# Designing a minibinder against a Mut7-C RNase domain-containing protein

A phenylalanine in a loop was the most distinctive residue of this site, approached by side chains from every helix of the starting binder. It belonged to the target, a Mut7-C RNase domain-containing protein from Planctomycetota. All structures and binding effects described here were computed, not measured.

Target sequence: MISKSLKFIADAMLGRLAKWLRILGYDVVYEPSISDDALIARALRDDRIILSMDKKLIERISAKNSLYIKDSNYKEQLKQVITYYNIDYKTNIFTRCLVCNRSLDTIHKEKIQDKVFPYVYSIQDKFHICQQCNRIYWAGTHRINIVEKLNEILKDINLECI

Starting binder, 87 residues: MKSKEEATKILTEELIEQMKKSGQDDGNPFSVNYEDFKGVEKRAKEKMREMGYSEKEVFEINMEAAKRFAEYRLKRFKKSESNSKSN

The predicted pose of the binder on its target:
């Protein structure tokens, strides 16, 4: 795979797109209260591609550092980003904290007994932790639902299923 | 004291309320910061013991409430993701 470790920053209107890119394992800054000037400065500082539905914001930025998002439907937005950047949507899925935007670490089950609901502990074996916010992540039926949803979204752009 | 079913419903509702108060009503059913919920569970267990529930009943009520809470979070996620809005 030649897809680089791309980094993004999404404008306030793109919260779901940001979440889905994080599900795929990509570093995406999303701060809905950020000003346009601060967004641009942070993108330049951190070498981030700006994703925005605001054409005036996009016109302030070099084309190689931004993508104008055309559709208000997040599924179409995700398809646009995936196809434009040839996104690897398989290798790093479920590896990033959806809240903190940090990479997750594997953690042994015996270390998290007091960090999840007893019900979750009783039915799950593999856990990850976000070291920034201490959230515990696990592989449950929700991951199956996410993979099914992603395959549905990508069906009509002729990509391999996950 | 109410029935086990009623006690389960009450605890489930308290967990949902705590989710909203702690800022974990964010459409993310895949993770938890459990520290925010320990107090709710501890107080519920203490109250159930005061009301005369056995330790077995306390355990069963807590497990079922946590299960219903997990199911509630997943249902909210599915409903939210059927919406095509960008936020």
């Amino acid at each position: 795979m030649i897809s680089k470790s791309l980094k993004f920053i999404a404008d306030a209107m793109l919260g779901r797109l940001a979440k889905w890119l994080r599900i795929l394992g990509y570093d995406v800054v999303y701060e809905p209260s950020i000003s346009d000037d601060a967004l641009i400065a942070r993108a330049l500082r951190d070498d981030r591609i700006i994703l925005s539905m605001d054409k005036k914001l996009i016109e302030r930025i070099s084309a190689k550092n931004s993508l104008y998002i055309k559709d208000s439907n997040y599924k179409e937005q995700l398809k646009q980003v995936i196809t434009y950047y040839n996104i690897d949507y398989k290798t790093n899925i479920f590896t990033r904290c959806l809240v903190c935007n940090r990479s997750l670490d594997t953690i042994h089950k015996e270390k998290i007994q007091d960090k999840v609901f007893p019900y979750v502990y009783s039915i799950q074996d593999k856990f990850h932790i976000c070291q920034q916010c201490n959230r515990i992540y696990w592989a449950g039926t929700h991951r199956i639902n996410i993979v099914e949803k992603l395959n549905e979204i990508l069906k009509d752009i002729n990509l391999e299923c996950i | 004291m109410k029935s086990k079913e009623e006690a389960t419903k009450i605890l489930t509702e308290e967990l949902i309320e705590q989710m909203k108060k702690s800022g974990q009503d964010d459409g993310n059913p895949f993770s938890v910061n459990y520290e925010d919920f320990k107090g709710v569970e501890k107080r519920a267990k203490e109250k159930m013991r005061e009301m005369g529930y056995s330790e077995k009943e306390v355990f069963e009520i807590n497990m079922e409430a946590a299960k219903r809470f997990a199911e509630y979070r997943l249902k909210r996620f599915k409903k939210s993701e059927s919406n095509s809005k960008s936020n």

That phenylalanine, target Phe117, was met by binder Leu15, Val32, Tyr34, Phe37, Glu41, Ala66 and Phe69. The loop between the binder's first and second helices ran along the target strand bearing Arg135 and Tyr137. The third helix passed target Tyr119, His142 and Ile146, and the tail reached toward target Arg16. Each mutant was made from the running best and compared with it.

## 1. Ser31Ile

The predicted effect of Ser31Ile on binding was detrimental, and the starting design remained the running best. In the binder's loop, serine had hydrogen-bonded to target Arg135 and rested against Tyr137. Isoleucine touched target Val99 and Arg135 but gave up both the bond and Tyr137, while neighboring Val32 lost target Val116 and Phe117. The bulky, branched side chain probably displaced the loop.

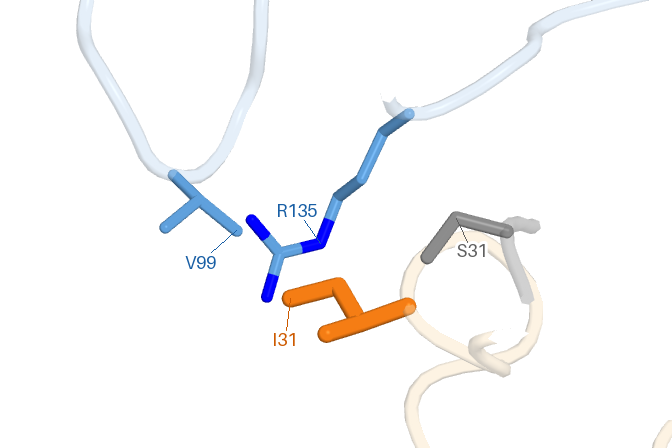
Ser31Ile near target Val99 and Arg135, with the old binder laid onto the new pose, the old side chain gray, the new one orange and target residues blue. Throughout, dashed lines are the polar contacts of just the one model drawn; some don't hold up in repeat predictions, and the text doesn't count them.

## 2. Phe37Arg

The predicted affinity of the Phe37Arg mutant, set against the running best, came out far behind. Phe37, in the second helix, had lain against target Phe117. With arginine, the binder could not be placed reliably, so its new contacts were unknown. A plausible inference is that a flexible, charged side chain could not replace the packing between aromatic rings.

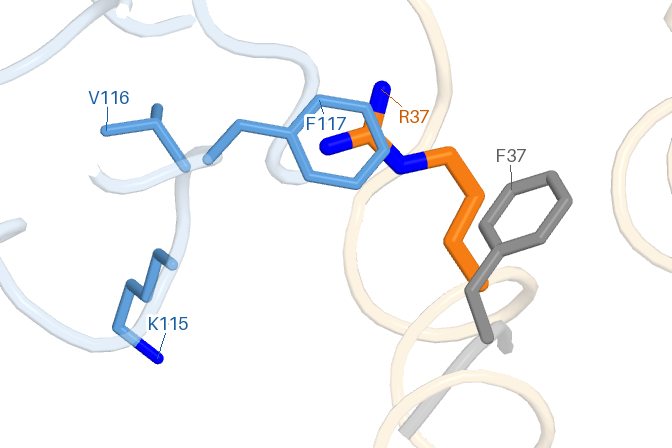
Phe37Arg with target Lys115, Val116 and Phe117.

## 3. Lys67Ile

Applied to this binder, Lys67Ile was predicted to be neutral for binding, and it was not kept. Both side chains leaned on target Tyr119 from the third helix, suggesting that lysine contributed through its hydrocarbon stem more than its charge.

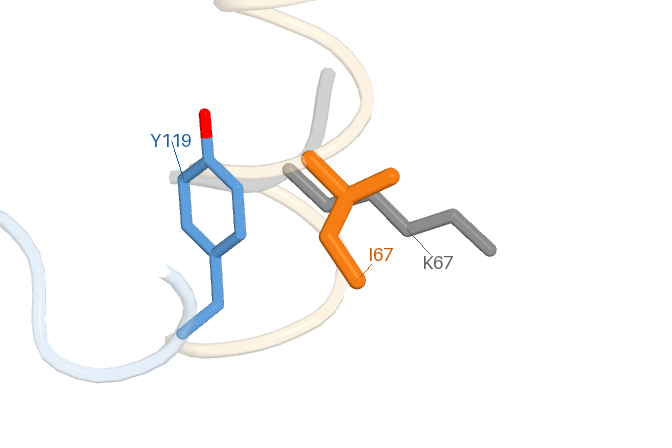
Lys67Ile beside target Tyr119.

## 4. Glu81Arg

Carrying Glu81Arg, the binder formed a modelled interaction weaker than that of the running best. At the end of the third helix, glutamate had made a salt bridge to target Lys19 and hydrogen bonds to Trp20 and Tyr74. Arginine abandoned these for target Lys149, gaining a backbone hydrogen bond but bringing like charges together. Binder Ser84 also lost target Asn73 and Tyr74. This basic patch appeared to prefer an acidic partner.

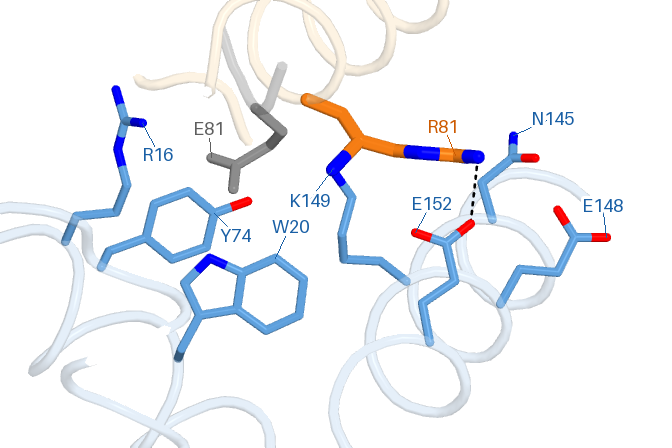
Glu81Arg among target residues including Arg16, Trp20, Tyr74 and Lys149.

## 5. Tyr34Leu

If tested, Tyr34Leu was expected to come out level with the running best, so tyrosine stayed. From the start of the second helix, its ring had covered target Asp114 through Phe117. Leucine retained all of that stretch except Asp114, so a smaller nonpolar side chain seemed sufficient.

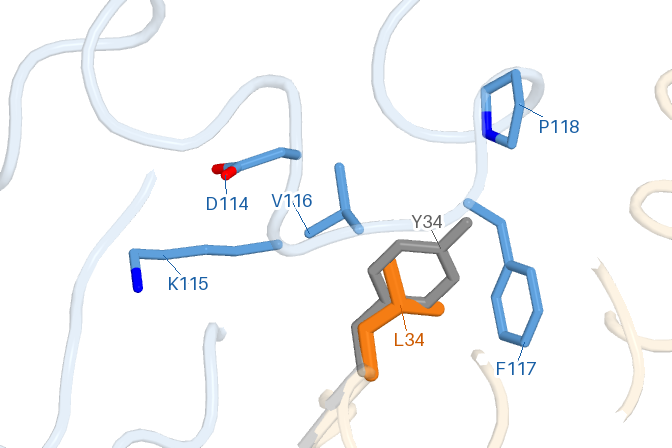
Tyr34Leu alongside target Asp114 through Pro118.

## 6. Asn87Gln

Asn87Gln against the running best was a tie in predicted binding, and asparagine was retained. This last binder residue had touched target Met13 and hydrogen-bonded to Tyr30 and the backbone of Ala12 and Gly15. The longer glutamine found no lasting partner, and binder Lys85 and Ser86 lost their bonds to target Arg16. Such losses without a penalty suggested that the tip of the tail contributed little.

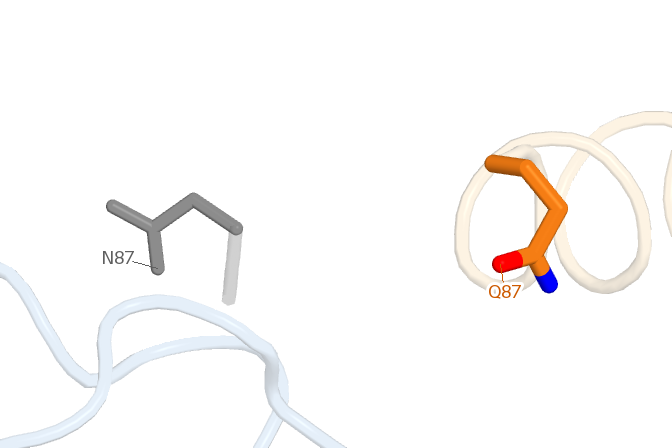
Asn87Gln, with the old binder laid onto the new pose and no target residue near enough to draw.

## 7. Ala66Asn

The computed effect of Ala66Asn on binding was favorable, and this mutant became the running best. Alanine, in the third helix, had reached only target Phe117. Asparagine kept that contact, added packing against Tyr119 and hydrogen-bonded to its backbone. Loops often leave backbone groups available to a side-chain amide, which may explain the gain despite lost polar contacts from binder Asp26 and Ser31 to target Arg135.

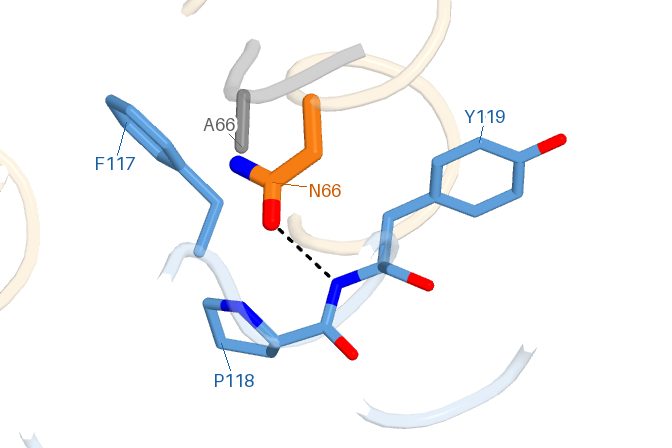
Ala66Asn with target Phe117, Pro118 and Tyr119.

## 8. Lys2Leu

The modelled affinity of the Lys2Leu mutant came out even with the running best, and the substitution was dropped. Near the binder's amino terminus, neither side chain made a persistent contact with the target, consistent with a position outside the interface.

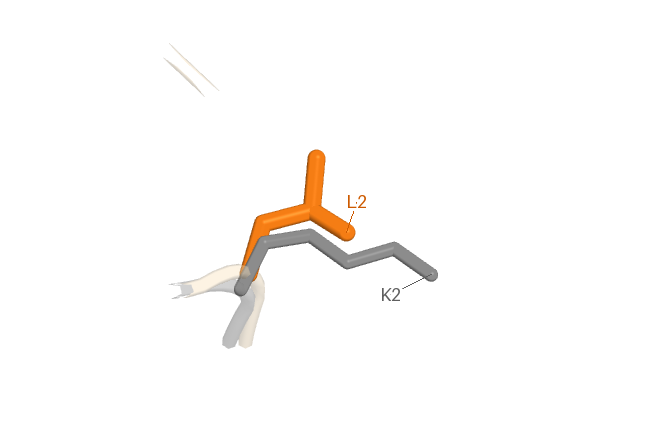
Lys2Leu, with no target residue close enough to show.

## 9. Asn62Ile

Asn62Ile was predicted to be neutral for binding the target and was not carried forward. In the third helix, asparagine had only grazed target Pro118, whereas isoleucine settled against it. Binder Tyr34 lost its own contact with that proline, so one nonpolar contact may simply have replaced another.

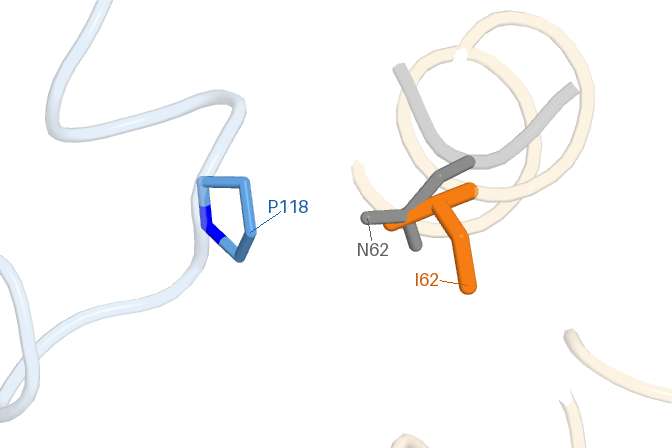
Asn62Ile next to target Pro118.

## 10. Asn66Phe

With Asn66Phe, the binder's predicted interaction was weaker than that of the running best, so Asn66 stayed. Phenylalanine lay against target Phe117 and Pro118 but lost the packing and backbone hydrogen bond at Tyr119. Both a small and a large nonpolar residue had now trailed asparagine, supporting the inference that its polar contact mattered more than bulk.

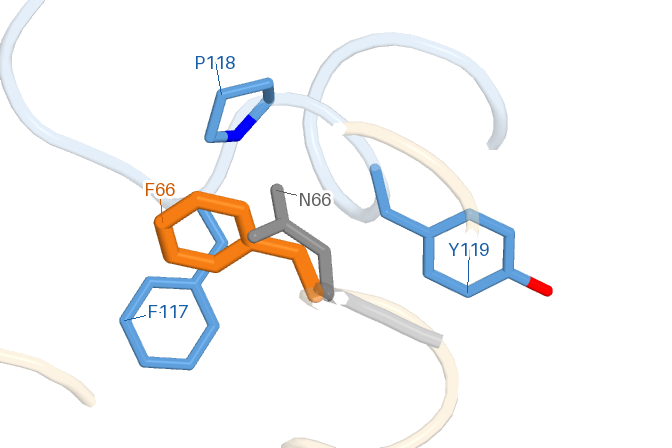
Asn66Phe with target Phe117, Pro118 and Tyr119.

## 11. Phe77Tyr

In a binding test, Phe77Tyr was expected to finish level with the running best, and it was not adopted. Either ring rested on target Ile146 from the third helix. The added hydroxyl found no hydrogen-bond partner on the target, so the shared ring probably did the work.

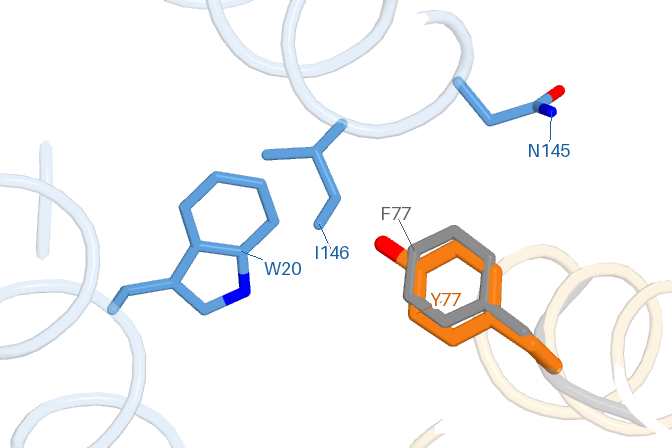
Phe77Tyr near target Trp20, Asn145 and Ile146.

## 12. Arg73Tyr

Between Arg73Tyr and the running best, the predicted binding advantage went to the running best. Arginine, in the third helix, had brushed target Phe117, and tyrosine made an equally faint contact with Trp138. Binder Leu74 shifted from target Asn145 to Thr141. These small changes did not explain the decline.

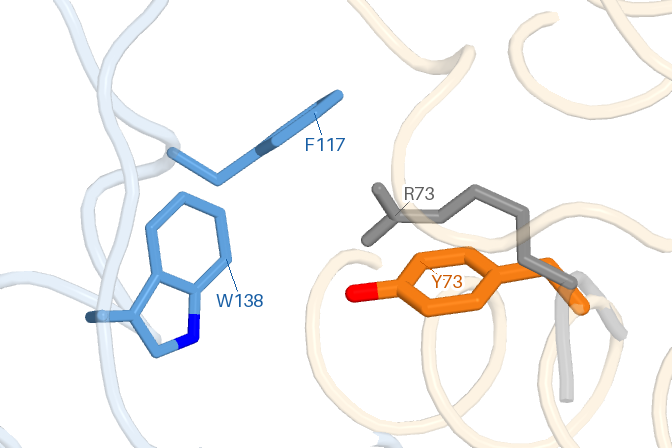
Arg73Tyr with target Phe117 and Trp138.

## 13. Glu41His

The modelled effect of Glu41His on binding was severely detrimental, and glutamate was kept. Both residues contacted target Phe117 from the second helix. Elsewhere, however, binder Asn66 lost its packing and hydrogen bond with target Tyr119, and binder Tyr34 lost target Pro118. The histidine ring may have disturbed how the surrounding side chains fitted this target loop.

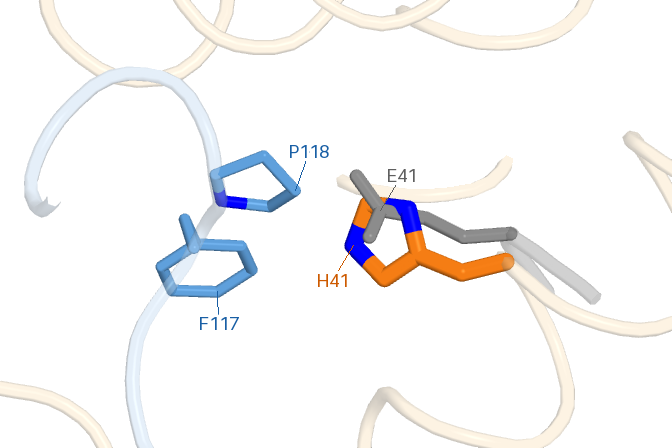
Glu41His beside target Phe117 and Pro118.

## 14. Ala70Val

The computed affinity of the Ala70Val mutant, set against the running best, came out ahead, and Val70 was carried forward with Asn66. Alanine, a helical turn beyond Asn66, had made no stable target contact, while valine lightly touched target Tyr119 and Val120. Binder Leu15 regained target Phe117, binder Asp26 recovered its salt bridge to target Arg135, and binder Asn28 met target Leu98. The extra methyl groups may have helped mainly by reseating the binder.

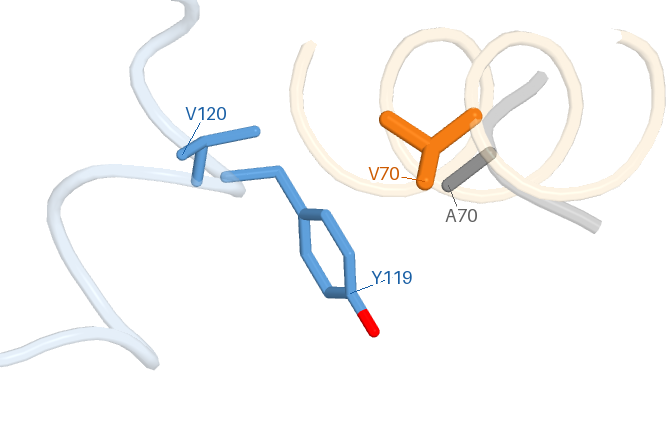
Ala70Val with target Tyr119 and Val120.

## 15. Phe30Asn

Applied to the new running best, Phe30Asn was predicted to be neutral for binding and was set aside. This loop phenylalanine had nestled among target Leu98, Tyr137, His142 and Ile146. Asparagine kept His142, touched Trp138, paired backbone to backbone with it and hydrogen-bonded to the Ala139 backbone. Polar contacts apparently compensated for the lost nonpolar packing.

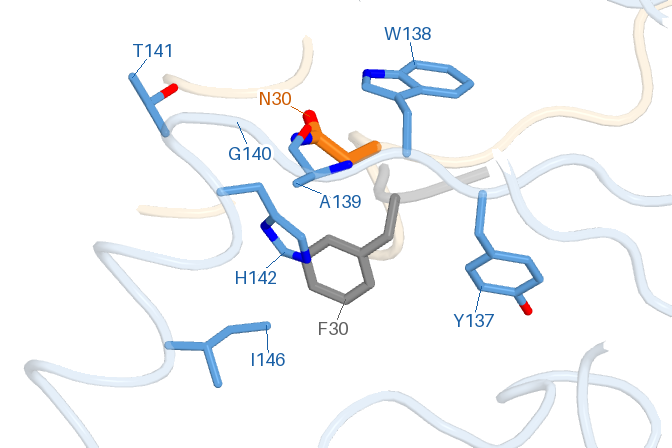
Phe30Asn with target Tyr137 through His142, and Ile146.

## 16. Ser31Ala

Carrying Ser31Ala, the binder formed a predicted interaction that matched that of the running best, so serine remained. Alanine lost the hydrogen bond to target Arg135 but still fitted against Arg135 and Tyr137. Although the background had changed, this suggested that isoleucine's earlier penalty came from its size or shape more than from the missing hydroxyl.

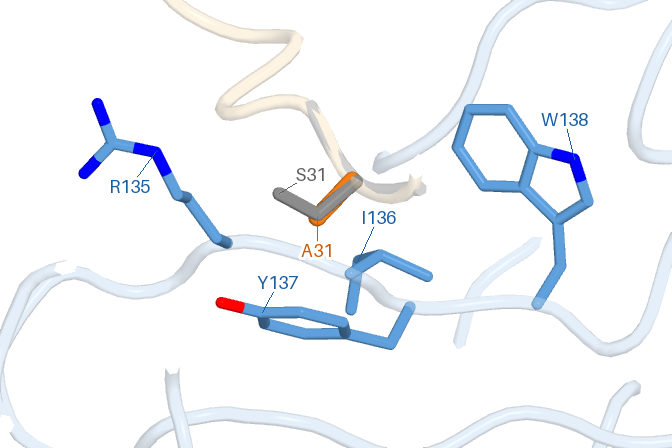
Ser31Ala alongside target Arg135 through Trp138.

## The final design

The overall best carried Ala66Asn and Ala70Val, and its predicted binding was far better than that of the starting design.

Final sequence: MKSKEEATKILTEELIEQMKKSGQDDGNPFSVNYEDFKGVEKRAKEKMREMGYSEKEVFEINMEANKRFVEYRLKRFKKSESNSKSN

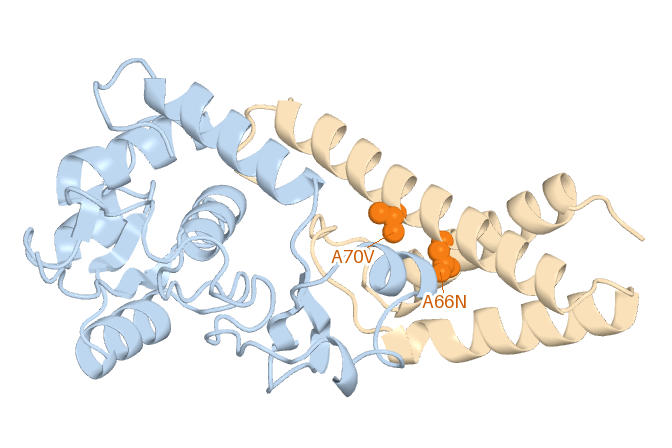
The whole final complex, with the target pale blue, the binder pale orange and the side chains changed by Ala66Asn and Ala70Val as orange spheres.

## What this target wants from a binder

The predictions favored a close fit around target Phe117 through Val120. On the binder, that meant an aromatic ring at 37, glutamate at 41, asparagine at 66 to reach the target Tyr119 backbone, and a compact nonpolar valine at 70. Beyond that patch, they favored a small residue at binder position 31, against the target strand, and an acidic one at 81, facing target Lys19 and Trp20.

Binder positions 2, 30, 34, 62, 67, 77 and 87 each tolerated the one alternative tried, without predicted gain. The substitutions most disfavored were arginine at 37 and histidine at 41. The predictions also argued against branched bulk at 31, phenylalanine at 66, tyrosine at 73 and a positive charge at 81.